Engineer: The target is the antitoxin YqcF from Bacillales: MTVSEENKVIARTALNAFEGKPKVFKYWDDNNISSVDILSCEDRNFEGILSYATLGLSDFSIGYEGNRIPLRAELVGASDFECFPNILSTCAFNIINSKFECSLGTIFKGVIEMYLPDRHMKHILFLSPFLWEDTLKTIKFEKKQVAWLMAIPISEEEKNYADKNGLQALEELFDENQINIFDLERTSVI

The starting minibinder is: MFSEAFRRLSSALRRALRRFIRRRRDDDDDDDDEDEIEMLERLLYFFGDDEELFARLLRRYGIIF

Computed backbone of the complex, before any changes:
């Protein structure tokens, strides 16, 4: 079994963006049927923070299959918390197994809560990969386009605010409060 | 460790990997060693076709010099 040429390019793109000492682990769903590989690297700028990327999630639909070249995604994030790659893998299995659509502004409910029920951050919001703007650009292959979606922990209150006032309103609050996206213990902006 | 990517490595890299894996398996802590070996197999799977890159990764891990 060999990795596809597309997934080699995806892996190298993530490795180059993270620029660290890489590890790759395979994560399995609860039934041991589906798996996803996740690359991790120490963040070069922040001690104790790891950057994570799925490798090969773009083999699966995120709901944008159109009559041209489909849009697919890989998930990225950065966190100081050890179980973040498990959270990211659960997001991947929502796409692989449950066929969830996923794009900018999508919220996957409860994916933090299932690992950390006592934490204020409950959900994952997907945004553009602003930590890696210059390096995690959309990759155009012959048969698919691959975007990178960054997983951002949010609280129930932040989810409800975005549902009511729109994503842009929440993003403005994030910017005004300069939230620490790496910190699963961060204070909610609402 | 007998993957097609492993067989394509230079004999020097193959020997270094075998030596590293044997030393880990000779330690009494099998769970941590098994995870590290599995992780190295995933690195080989994704990056082993570029032998220059893979050698750089192995140097970062102290497996080769």
């Amino acid at each position: 079994m060999t990795v596809s040429e597309e997934n080699k390019v995806i892996a190298r793109t993530a490795l180059n963006a993270f620029e660290g000492k890489p590890k790759v682990f395979k994560y399995w769903d609860d039934n041991n049927i589906s798996s996803v590989d996740i690359l991790s690297c120490e963040d070069r700028n922040f001690e104790g923070i790891l950057s994570y990327a799925t490798l090969g999630l773009s083999d699966f639909s995120i709901g944008y299959e159109g009559n041209r070249i489909p849009l697919r995604a890989e998930l990225v994030g950065a966190s100081d918390f050890e179980c973040f790659p498990n959270i990211l893998s659960t997001c991947a299995f929502n796409i692989i197994n449950s066929k969830f659509e996923c794009s900018l502004g999508t919220i996957f409910k409860g994916v933090i809560e299932m690992y950390l029920p006592d934490r204020h951050m409950k959900h994952i919001l997907f945004l553009s990969p602003f930590l890696w703007e210059d390096t995690l650009k959309t990759i155009k292959f012959e048969k698919k386009q691959v975007a990178w979606l960054m997983a951002i922990p949010i609280s129930e209150e932040e989810k409800n605010y975005a549902d009511k006032n729109g994503l842009q309103a929440l993003e403005e609050l994030f910017d005004e409060n300069q939230i620490n996206i790496f910190d699963l213990e961060r204070t909610s902006v609402i | 460790m007998f993957s097609e990517a492993f067989r394509r490595l230079s004999s020097a890299l193959r020997r270094a990997l075998r030596r590293f894996i044997r030393r880990r398996r000779d330690d009494d802590d099998d769970d941590d060693d098994e995870d590290e070996i599995e992780m190295l197999e995933r690195l080989l799977y994704f990056f082993g076709d570029d032998e220059e890159l893979f050698a750089r990764l192995l140097r970062r891990y102290g497996i080769i010099f």

Analyst: Structures and outcomes alike are computed: a prediction, not an assay, decides each verdict.

Engineer: What does the first trial, Y45D in the binder's helix 3, do?

Analyst: It is predicted to be beneficial and becomes the incumbent, the design that further substitutions build on. Tyr45 rests against target Thr2 and Val3, whereas Asp45 only grazes target Val3 and Lys8. Binder Phe46 also gains contact with target Asn7. Either losing the ring or adding an acid near a lysine could explain the gain.

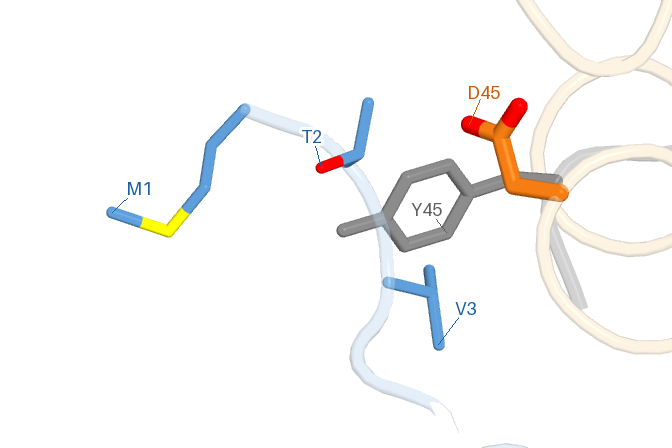
Y45D beside target Met1, Thr2 and Val3, with the old side chain gray, the new one orange and target residues blue. These views use one predicted model apiece and draw its polar contacts as dashes; the description keeps to bonds found in a majority of the models.

Engineer: What about D35R/F46Y/Y61H, across helices 3 and 4?

Analyst: Computed binding goes up, and all three carry forward. Arg35 lies against target Phe25, which Asp35 hardly reaches. Tyr46 keeps the ring's contacts with target Val3, Asn7, Ala11, Val24, Asp37 and Leu55, and adds a hydrogen bond to Asp37. His61 preserves the hydrogen bond to the target's Pro22 backbone and picks up Lys23. The new bond is chemically attractive, but no substitution can take sole credit.

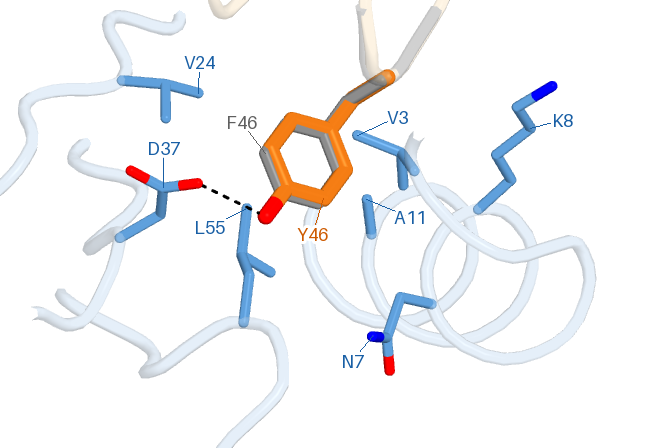
F46Y among target residues including Val3, Ala11, Val24, Asp37 and Leu55.

Engineer: And lengthening the acid at position 45 with D45E?

Analyst: That is predicted to be neutral, so Asp45 stays. Either acid merely brushes target Val3 and Lys8.

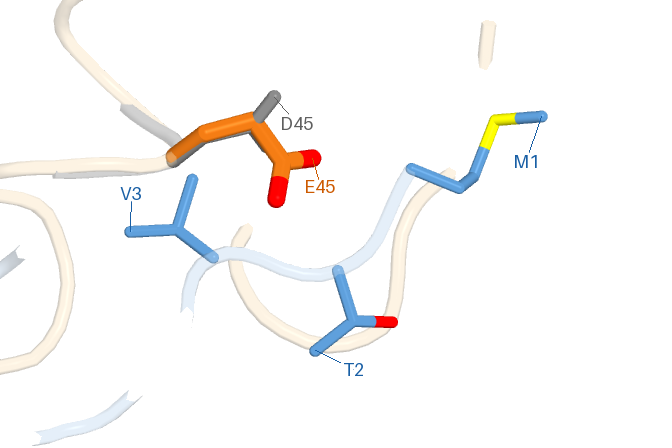
D45E with target Met1, Thr2 and Val3.

Engineer: How does L43V/D49Q/R60H fare, spanning helix 3, the following loop and helix 4?

Analyst: It comes out far behind in the prediction and is dropped. Val43 still meets target Pro22 and Lys23 and adds Val24, but Gln49 gives up the salt bridge to target Lys8, and His60 loses the hydrogen bond to the target's Gly20 backbone. Helix 4 also sheds other packing contacts. The lost polar links are plausible causes, though none is isolated.

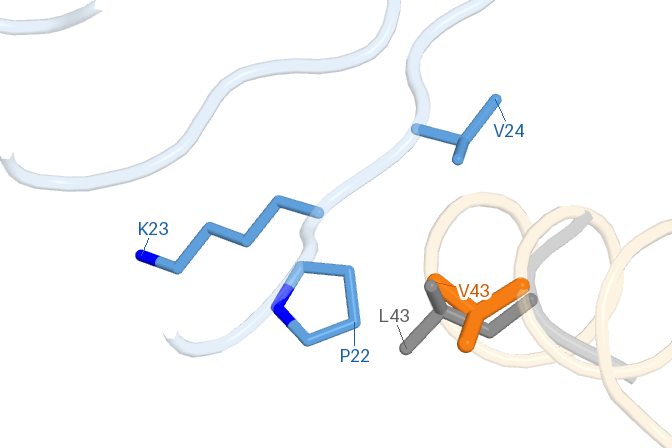
L43V with target Pro22, Lys23 and Val24.

Engineer: What happens with D50P in that loop?

Analyst: Computed binding goes down sharply, and the incumbent stands. Asp50 forms a salt bridge with target Arg12, while proline finds no lasting partner. Binder Asp49 also loses its bridge to target Lys8, suggesting that proline's rigid backbone disturbs the loop beyond removing a charge.

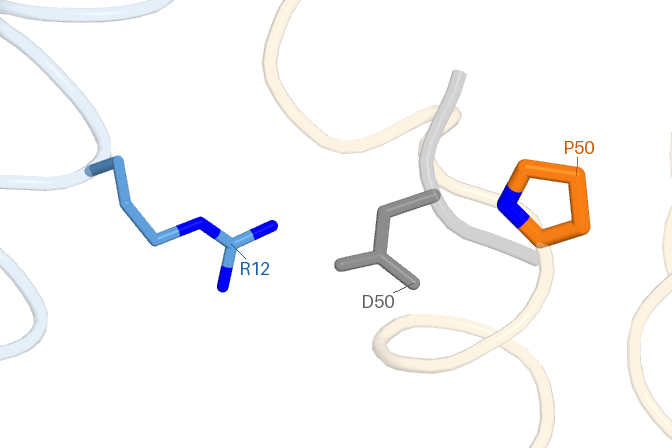
D50P with target Arg12.

Engineer: And M39Q in helix 3?

Analyst: The calculation finds little difference, so Met39 remains. Methionine covers target Lys23, Val24 and Phe25. Glutamine keeps Lys23 and Phe25 and hydrogen-bonds to the Val24 backbone, while binder Glu36 gains a salt bridge to target Lys23. These polar gains may just offset the lost hydrophobic contact.

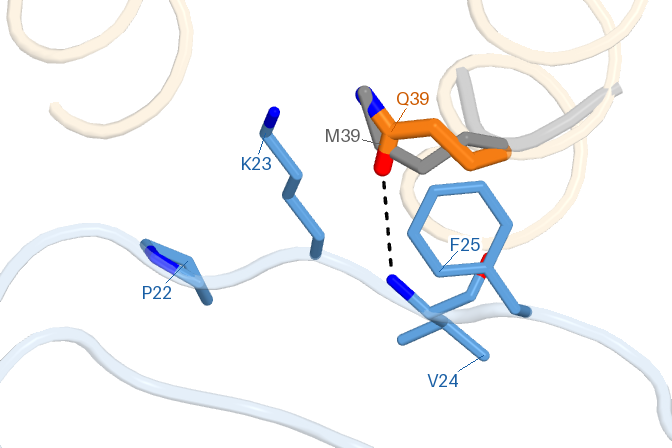
M39Q with target Pro22, Lys23, Val24 and Phe25.

Engineer: What does H61D do in helix 4?

Analyst: It is strongly disfavored by the calculation, and His61 stays. Aspartate gains a salt bridge to target Lys21 but loses histidine's packing and its hydrogen bond to the target's Pro22 backbone. Binder Arg60 also lets go of target Gly20. A charge pair seems a poor replacement for those backbone bonds.

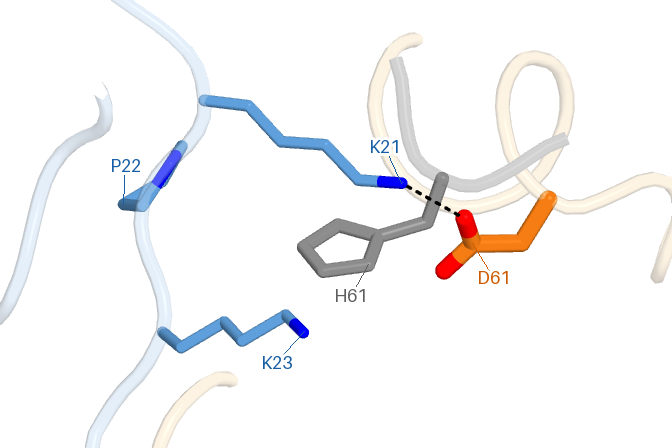
H61D with target Lys21, Pro22 and Lys23.

Engineer: How about R42L/F47T/D50W, in helix 3 and the loop?

Analyst: The set is predicted to be highly deleterious and is discarded. In the incumbent, Arg42 touches target Val24, Phe47 sits against target Ala11 and Leu15, and Asp50 pairs with target Arg12. The variant cannot be placed reliably on the target, so its contacts are unknown and the blame cannot be divided.

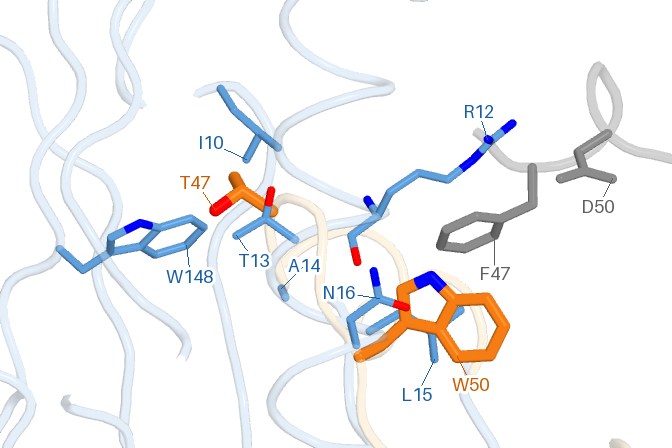
F47T/D50W laid onto the earlier design's pose, with target residues including Arg12 and Leu15.

Engineer: What if D45E comes with helix 4 changes, as D45E/L57A/H61R?

Analyst: That is computed to be unfavorable and is not kept. Ala57 retains target Pro22 but loses leucine's reach to target Leu15. Arg61 keeps the backbone hydrogen bond while bringing positive charge near target Lys23. Since D45E alone is neutral, the lost packing, the repulsion or both are likely responsible.

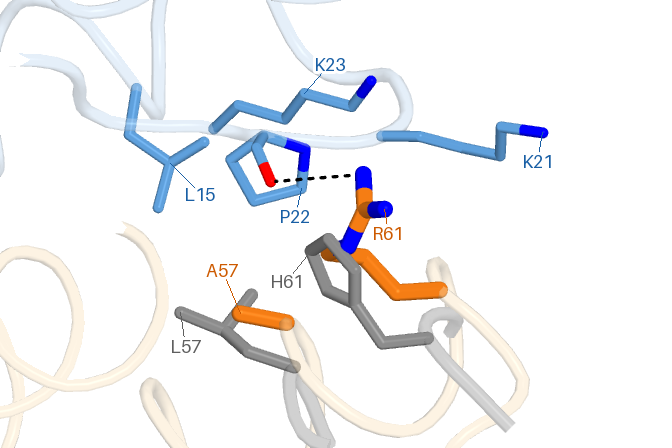
L57A/H61R with target Leu15, Lys21, Pro22 and Lys23.

Engineer: And removing that acid with D45A?

Analyst: Computed binding holds about level, so Asp45 stays. Alanine trades glancing contacts for one with target Met1, and binder Arg42 gains some packing. With aspartate, glutamate and alanine all comparable, the earlier benefit probably comes from removing tyrosine rather than adding charge.

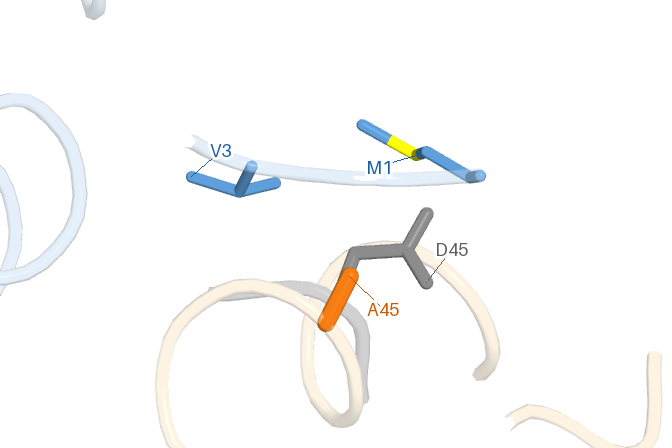
D45A with target Met1 and Val3.

Engineer: What comes of R60Q in helix 4?

Analyst: It comes out ahead in the prediction and becomes the incumbent. Like arginine, glutamine hydrogen-bonds to the target's Gly20 backbone and leans on Lys21, so the contacts alone don't explain the gain. It may help to shed positive charge beside that lysine while keeping the bond, which the earlier histidine loses.

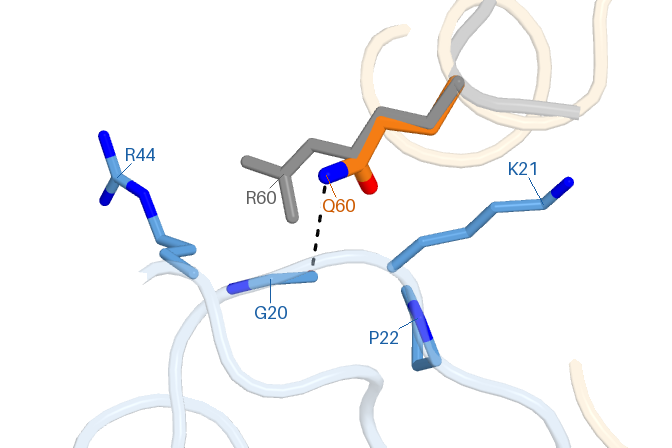
R60Q with target Gly20, Lys21, Pro22 and Arg44.

Engineer: What about S10A, in a loop near the binder's N-terminus?

Analyst: Computed binding goes down, so Ser10 is retained. Neither side chain has a persistent target contact. Binder Arg42 loses a salt bridge with target Asp37, but how the substitution would cause that is unclear.

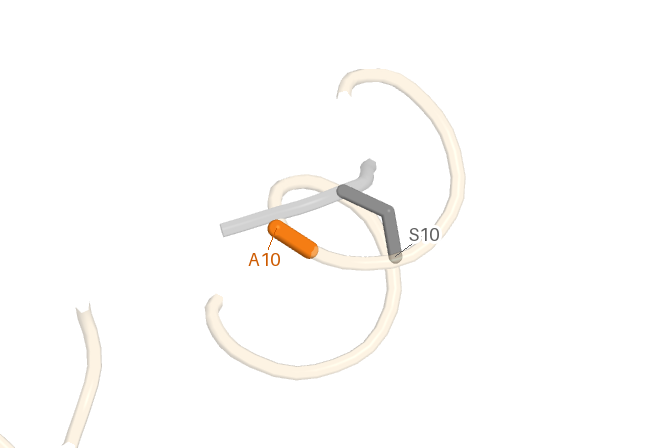
S10A with the old binder laid onto the new pose and no target residue close enough to draw.

Engineer: And G48I, in the loop just after helix 3?

Analyst: It is computed to be very unfavorable, and Gly48 stays. Neither residue engages the target steadily, so contacts offer no explanation. Glycine may allow a turn that branched isoleucine cannot easily adopt.

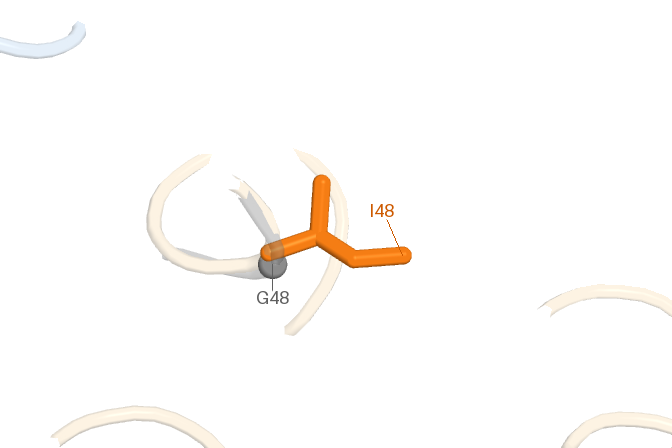
G48I, with no target residue close enough to draw.

Engineer: What does reversing a helix 3 charge with R42D do?

Analyst: The reversal is predicted to be deleterious, so Arg42 remains. Both residues touch target Val24, but the salt bridge to target Asp37 becomes an encounter between two acids, which probably repel. Binder Leu43 also loses contact with target Val24.

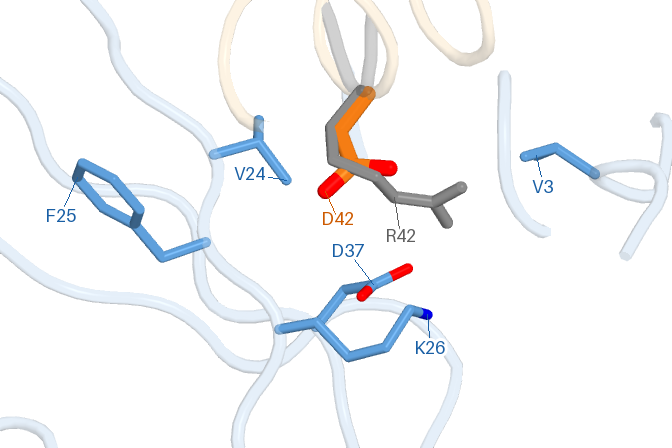
R42D with target Val3, Val24, Phe25, Lys26 and Asp37.

Engineer: How does S3A/D30G/F65G fare, at the binder's two ends and in helix 3?

Analyst: It is neutral in the prediction and is not adopted. None of these positions holds a stable target contact before or after.

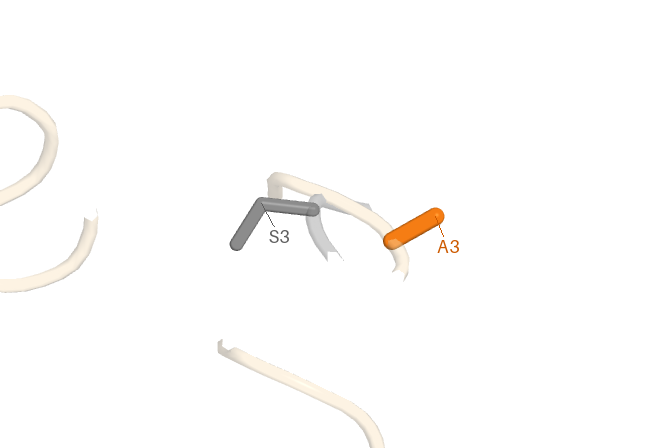
S3A, with no target residue near enough to show.

Engineer: Which design is best overall?

Analyst: The incumbent carrying D35R/Y45D/F46Y/R60Q/Y61H, which comes out far ahead of the start in the prediction and has a confidently modelled interface: MFSEAFRRLSSALRRALRRFIRRRRDDDDDDDDEREIEMLERLLDYFGDDEELFARLLRQHGIIF

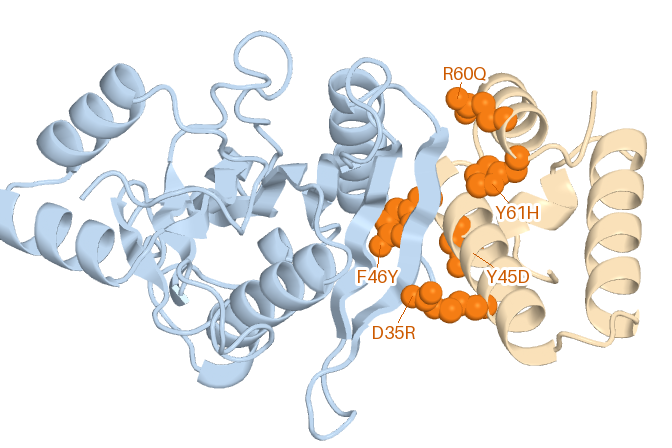
The final complex, with the target pale blue, the binder pale orange and side chains that differ from the start as orange spheres.

Engineer: What does this target want from a binder?

Analyst: The predictions favor a largely hydrophobic center. Binder Tyr46 sits among target Val3, Ala11, Val24 and Leu55 and bonds to Asp37. Binder Arg35, Met39 and Leu43 cover the target strand from Pro22 to Phe25, while binder Phe47, Leu53 and Leu57 cover target Leu15 and Pro22. Support for these comes mostly from contacts and combined substitutions, and position 39 also accepts glutamine.

Around that center, they favor side chains at binder positions 60 and 61, such as glutamine and histidine, that hydrogen-bond to the target backbone with little charge. They also favor arginine at 42 facing target Asp37, and a loop with glycine at 48 and acids at 49 and 50 toward target Lys8 and Arg12, although the Arg12 bridge is absent from the final model. Position 45 accepts alanine or either acid.

They disfavor tyrosine at 45, aspartate at 42 or 61, isoleucine at 48, proline at 50 and, for unclear reasons, alanine at 10.